The binder covers a surface of a MogA/MoaB family molybdenum cofactor biosynthesis protein from Clostridia, where helices, a strand and a loop present hydrophobic side chains among charged ones. It is a 65-residue minibinder.

Target sequence: MRVAIITANTDIYKGTKANESGEAVKLVAEEAGLEVVFMRALPLDREVLSTVMKRMTDGKTADLILTTGGAGCNPGDCTPEATMNIVDRPVPGIPEAMRAHTMKLTRRSMLNRSVAGISGDTLIVNLPGKAQAVKESLRFLLPELVHAVKVIKGEA

Starting binder: SGELQRRAFARLREVDAEQGGYVTLKDAMDVLRELGVSEEIKDEEEFEDLARRIMLNYTWDKVMQ

Co-folded model of the target and the binder:
């Protein structure tokens, strides 16, 4: 199962900050035996994020796209909107379950605007922007995300 | 055109380097103005759409390397 990792953060894209949350996604994905085939930061820009993700899904670059960052309430946070722009079939149960799980740890979970959806044959899931929150959320989600990808591909 | 995109990319690489590794829609529009495209495409929406496409293609090529 091939995974693409996108960090939605302009400073990380420019190289002025370390990609800690992207490394956390990679760590958890590889612990589960998944192959990381793409890992890059992108500018926090709605059209750039949508275009890159759409080109990746059209080109069948990965079975699962995991994004980190840009799903909060900061000005310019646009990852959910960029994702929904290219999703054919939303999967709202994924971000609902993630928020319910993290609500046990912090009420700030209610401010998370993450989405998940299917574009072509690719599952796209938004994750939080902080490395520890990524580890907690993705470890919780990943067994069901693996199953969902198998269902999408007609293998389950 | 492919010729226009190649010329625009050359300028965008310089802008990108000067700005610490990021280009915007505005940068692409400014580059197209330098290349005289605004004299050929008077429709503001059409001009902006071309600039956006060039900016997006530039960013795609950069991240897929």
């Amino acid at each position: 199962m091939r995974v693409a990792i996108i960090t939605a953060n302009t400073d990380i894209y420019k190289g002025t900050k370390a990609n800690e949350s992207g490394e956390a996604v990679k760590l958890v994905a590889e612990e589960a035996g998944l192959e990381v085939v793409f890992m890059r930061a992108l500018p926090l820009d709605r059209e750039v994020l949508s275009t890159v993700m759409k080109r990746m899904t059209d080109g069948k670059t990965a079975d699962l796209i995991l994004t980190t960052g840009g799903a909060g309430c900061n000005p310019g946070d646009c990852t959910p909107e960029a994702t929904m722009n290219i999703v054919d079939r939303p999967v709202p149960g994924i971000p609902e379950a993630m928020r319910a799980h993290t609500m046990k740890l912090t009420r700030r979970s209610m401010l998370n605007r993450s989405v998940a959806g299917i574009s072509g044959d690719t599952l796209i899931v938004n994750l939080p922007g902080k490395a520890q929150a990524v580890k907690e959320s993705l470890r919780f989600l990943l067994p069901e995300l693996v199953h969902a990808v198998k269902v999408i591909k007609g293998e389950a | 055109s492919g010729e226009l995109q190649r010329r625009a990319f050359a300028r965008l690489r310089e802008v990108d380097a000067e700005q610490g590794g990021y280009v915007t829609l505005k940068d692409a529009m400014d580059v197209l103005r330098e290349l005289g495209v605004s004299e050929e495409i008077k429709d503001e929406e059409e001009f902006e759409d071309l600039a956006r496409r060039i900016m997006l293609n530039y960013t795609w090529d950069k991240v897929m390397q």

At the start, binder helix 3 lies against the target helix spanning E47 to M56 and reaches the strand carrying F38, R40 and L42. Binder Y22, in a loop, rests against target T10, K14 and P43. All structures and effects on binding here are computed, not measured. Each variant is compared with the reference, the best design so far.

## G20W

With G20W, the predicted association of the binder with the target deteriorates sharply. The loop glycine only grazes target K14, and with tryptophan the model cannot place the binder reliably. The loop may lack room for a large ring, or may need a backbone shape that glycine adopts easily.

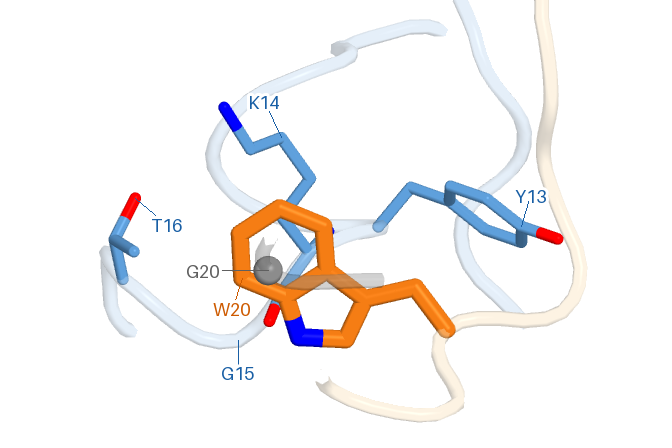
G20W laid onto the reference pose near target Y13, K14, G15 and T16, with the old residue gray, the new one orange and the target's residues blue. Only one of the repeated predictions is pictured each time, with dashes for its possible hydrogen bonds; some don't hold up in repeat predictions, and the text doesn't count them.

## N57D

According to the structural model, N57D increases binding to the target. On helix 3, the asparagine's hydrogen bond to target R55 becomes a salt bridge. Aspartate is nearly the same size, so it probably adds charge attraction without disturbing the fit. This variant becomes the reference.

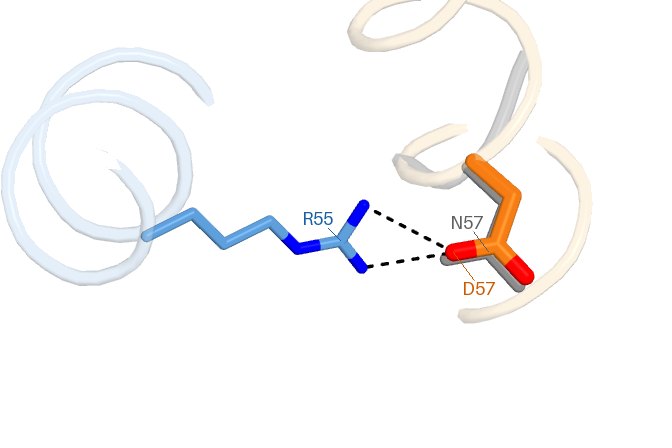
N57D beside target R55.

## R52M

Set against the reference, the R52M variant is predicted to bind far more weakly. Binder R52, on helix 3, lies against target E47 and forms a salt bridge with it, whereas the variant has no dependable bound structure. Methionine is long but neutral, which suggests that the charge matters here.

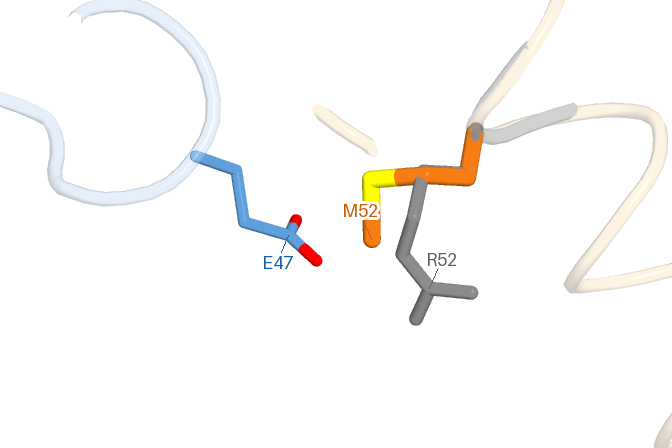
R52M laid onto the reference pose beside target E47.

## T24V/M55R/T59I

For the T24V/M55R/T59I variant, the computed affinity improves. On helix 3, binder position 55 trades methionine's packing against target V48 for an arginine salt bridge to target D45. Binder I59 settles against V48, where threonine only brushed V48 and target Y13. Loop position 24 makes no lasting contact before or after.

Binder Y22 also gains a hydrogen bond to target D45, and binder K62 gains one to target Y13. Pairing the acid while keeping V48 covered plausibly explains the gain, though no single edit can take the credit. All three carry forward into the new reference.

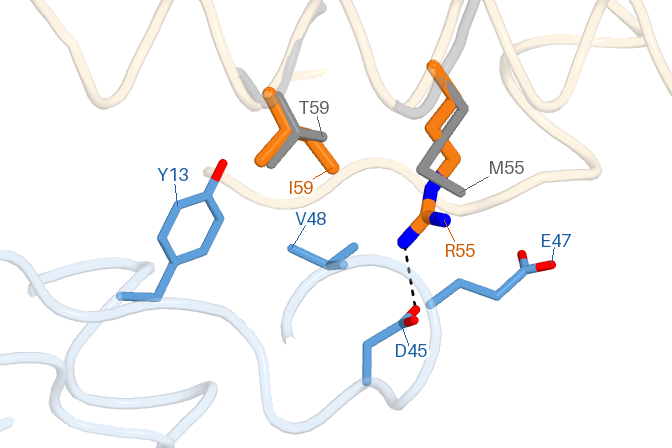
M55R and T59I with target Y13, D45, E47 and V48.

## L56S/D57K/Q65D

Per the model, L56S/D57K/Q65D probably impairs recognition of the target severely. In the reference, binder L56 nestles among target E47, V48 and T51, D57 pairs with target R55, and the terminal Q65 makes a backbone hydrogen bond to target R40. The variant yields no trustworthy complex. Serine removes hydrophobic bulk and lysine puts a positive charge near an arginine, but the effects cannot be separated.

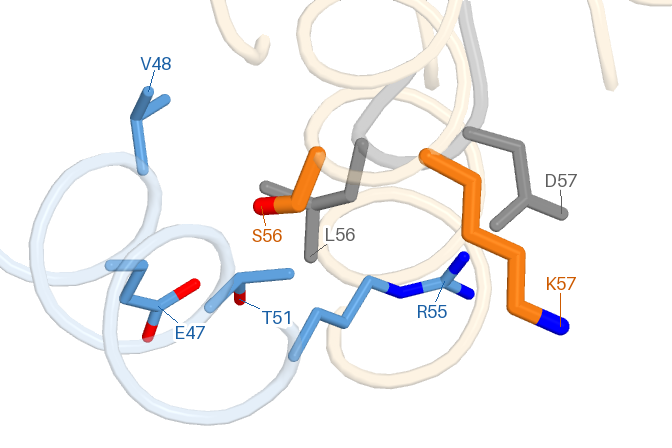
L56S and D57K with target E47, V48, T51 and R55.

## D57W

With D57W, the modelled association deteriorates greatly. The salt bridge to target R55 disappears, and tryptophan finds no stable contact in its place. The binder also loses L56's contact with target T51, W60's with target M56 and K62's hydrogen bond to target Y13, suggesting that helix 3 sits less snugly.

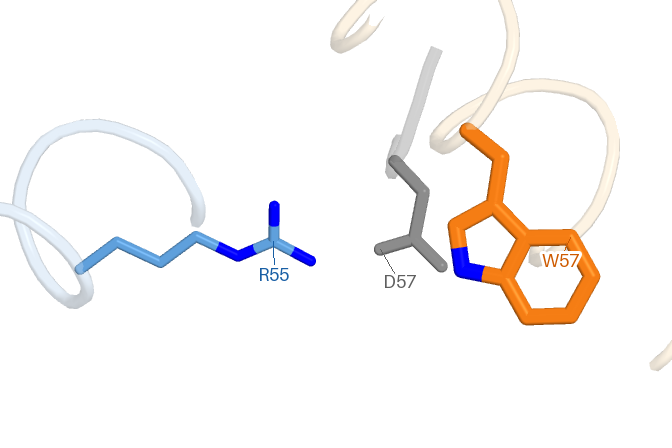
D57W beside target R55.

## Y22V/I59L/V63E

According to the structural model, Y22V/I59L/V63E greatly decreases binding. In the reference, binder Y22 touches target T10, Y13, K14 and P43 and hydrogen-bonds to D45. Binder I59 covers target V48, while V63 meets target L42 and makes a backbone hydrogen bond to R40. The variant's placement is uncertain. Losing the ring, reshaping position 59 or bringing an acid to a hydrophobic spot could each contribute.

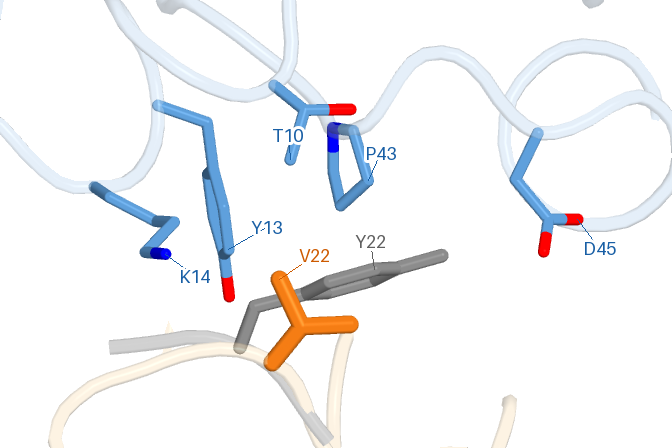
Y22V with target T10, Y13, K14, P43 and D45.

## I59L

Compared with the reference, the variant with I59L alone is expected to bind much more weakly. Both side chains rest against target V48, so the contacts do not explain the drop. Isoleucine branches closer to the backbone than leucine, and that shape may fit better.

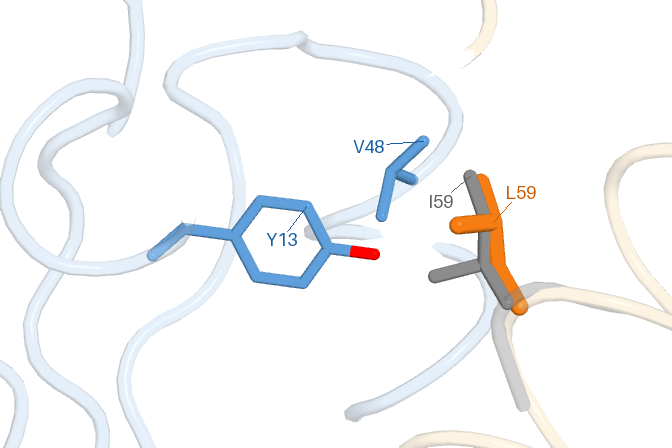
I59L with target Y13 and V48.

## R55K

For the binder's R55K variant, the predicted affinity declines. The arginine's salt bridge to target D45 gives way to a lysine that only skims D45 and V48, and binder Y22 loses its hydrogen bond to D45. Since the charge is unchanged, arginine's reach and broad hydrogen-bonding head probably help organize this spot.

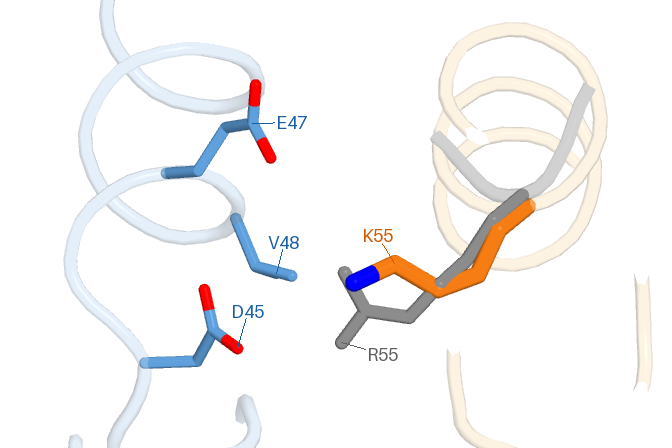
Binder R55K with target D45, E47 and V48.

## Y22K

Per the model, Y22K probably impairs recognition by a wide margin. The tyrosine's packing across target T10, Y13, K14 and P43 is lost, along with its hydrogen bond to D45, leaving a faint contact with K14. Lysine offers no flat ring, and K14 may repel its charge.

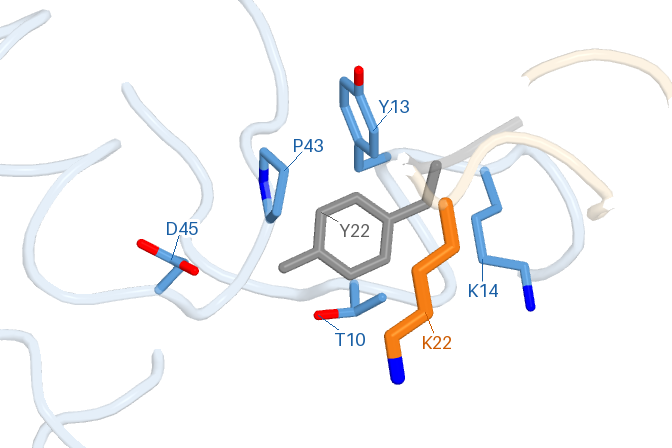
Y22K with target T10, Y13, K14, P43 and D45.

## W60Q

With W60Q, the computed association falls off steeply. The helix 3 tryptophan lies across target V52, R55 and M56. Glutamine still touches that arginine and adds a hydrogen bond to it, but leaves V52 and M56. The polar bond apparently cannot replace the hydrophobic coverage.

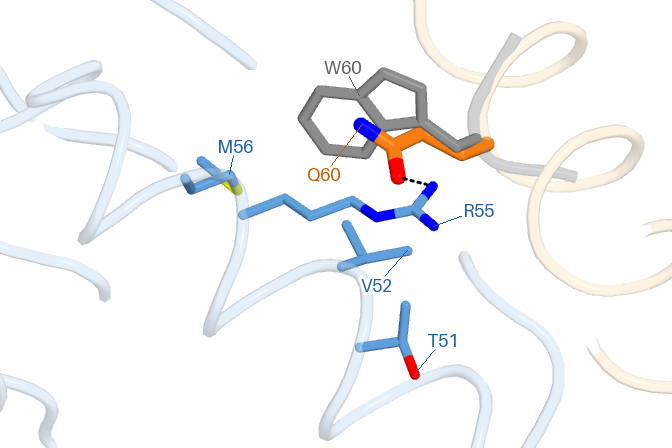
W60Q with target T51, V52, R55 and M56.

## D57Y/K62E/M64I

According to the structural model, D57Y/K62E/M64I strongly decreases binding. These helix 3 edits replace the aspartate paired with target R55, the lysine that lies against and hydrogen-bonds to target Y13, and the methionine on target F38. No reliable complex emerges. Losing the acid is a plausible cause given the other results at position 57, but the charge reversal and the branched side chain may also matter.

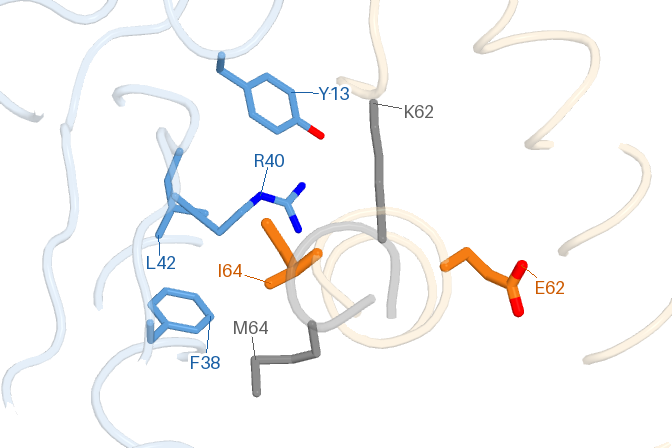
M64I and K62E with target Y13, F38, R40 and L42.

## V63I

The V63I variant and the reference are predicted to bind about equally. Near the end of helix 3, isoleucine keeps valine's backbone hydrogen bond to target R40 and its contact with L42, and also reaches target V52. The extra carbon seems to fit without clear benefit, so the reference keeps valine.

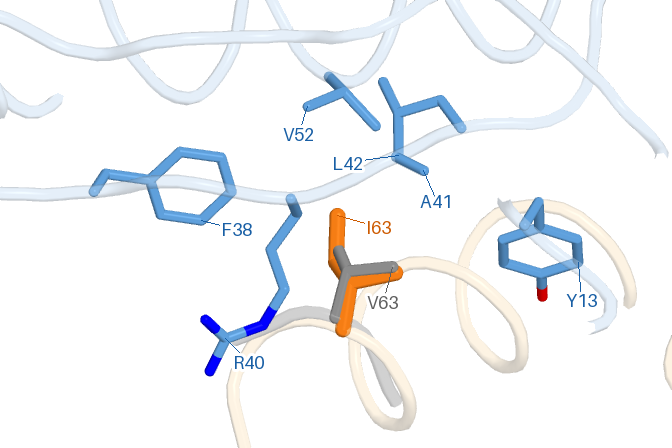
V63I with target Y13, F38, R40, A41, L42 and V52.

## R55Y

For the binder's R55Y variant, the modelled affinity declines sharply. Tyrosine cannot form the salt bridge to target D45 and only brushes P43 and V48. Binder Y22 also loses its contact with target P43 and its hydrogen bond to D45, again suggesting that the arginine helps hold Y22 in place.

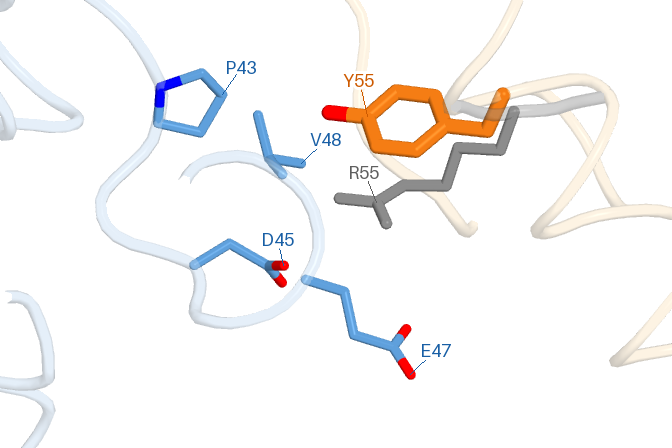
Binder R55Y with target P43, D45, E47 and V48.

## Q19D/R55K/M64V

Per the model, Q19D/R55K/M64V probably impairs recognition heavily. Position 19, on binder helix 1, gives up a marginal contact with target K14. The shorter V64 no longer holds against target F38, and binder K62 loses its hydrogen bond to target Y13. Here binder K55 does bridge to target D45, so lysine can make that pairing. Uncovering F38 may contribute to the loss, although M64V is not tested alone.

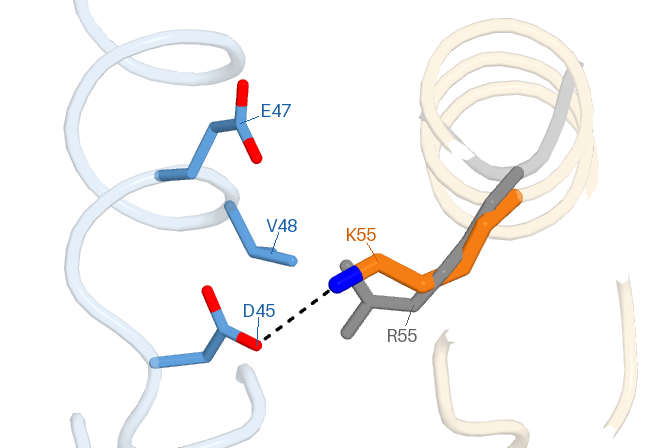
Binder R55K near target D45, E47 and V48.

## V63W

With V63W, the predicted association becomes far weaker. Tryptophan keeps the backbone hydrogen bond to target R40 and the contact with L42. It adds packing against target I6, F38, R40, V52 and M56 and a hydrogen bond to the A41 backbone, while binder K62 loses its hydrogen bond to target Y13. The contacts alone do not account for so large a drop, but the ring may crowd a space suited to valine or isoleucine.

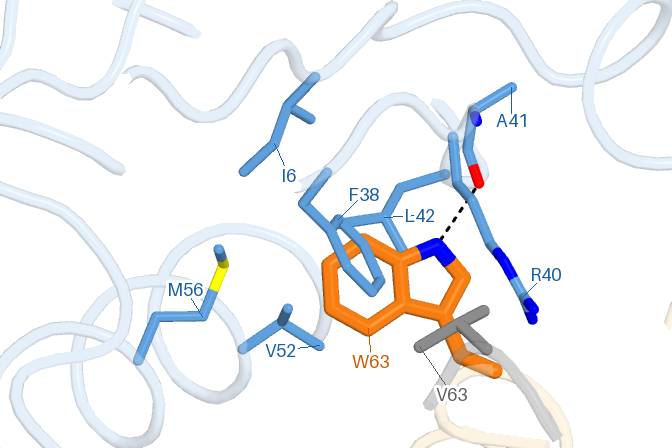
V63W with target I6, F38, R40, A41, L42, V52 and M56.

## Q19S/R55K/I59A

According to the structural model, Q19S/R55K/I59A greatly decreases binding. Binder S19 loses glutamine's light touch on target K14, but K55 keeps the salt bridge to target D45, A59 still meets target V48, and V63 gains contact with target F38. These contacts leave the loss largely unexplained. Alanine may cover V48 too thinly, adding to the cost seen with R55K alone.

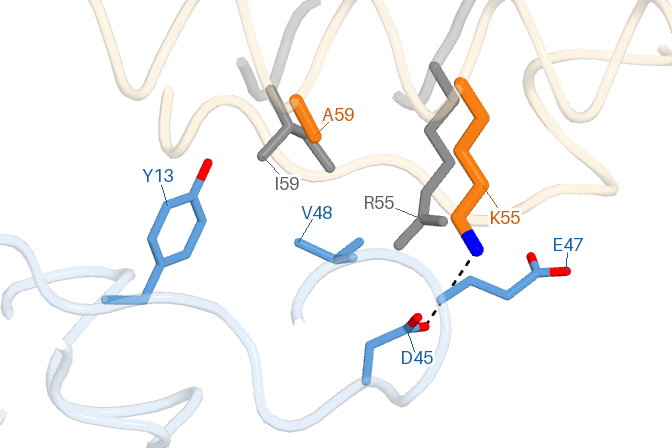
Binder R55K and I59A with target Y13, D45, E47 and V48.

## The resulting design

The best design carries T24V/M55R/N57D/T59I. It is predicted to bind far better than the starting binder, and its interface is modelled with confidence.

Final binder: SGELQRRAFARLREVDAEQGGYVVLKDAMDVLRELGVSEEIKDEEEFEDLARRIRLDYIWDKVMQ

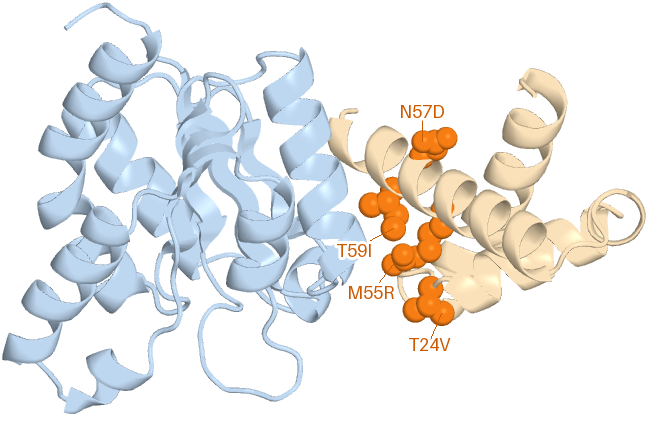
The whole final complex, with the target pale blue, the binder pale orange and the side chains that differ from the start as orange spheres.

## What this target wants

The predictions favor complementary charges along binder helix 3: arginine at 52 for target E47, arginine at 55 for target D45, and aspartate at 57 for target R55. They also favor aromatic rings at binder Y22, spanning target T10, Y13, K14 and P43 while bonding to D45, and at binder W60, covering target V52 and M56.

Hydrophobic shape appears to matter, with isoleucine preferred at binder position 59 against target V48, and valine or isoleucine at 63 against target L42. Binder L56, K62 and M64 seem worth keeping, though they are only edited in combinations.

The predictions disfavor removing the paired charges, substituting lysine for binder R55, replacing Y22 or W60 with a flexible polar side chain, using leucine at 59, and placing tryptophan at 20, 57 or 63.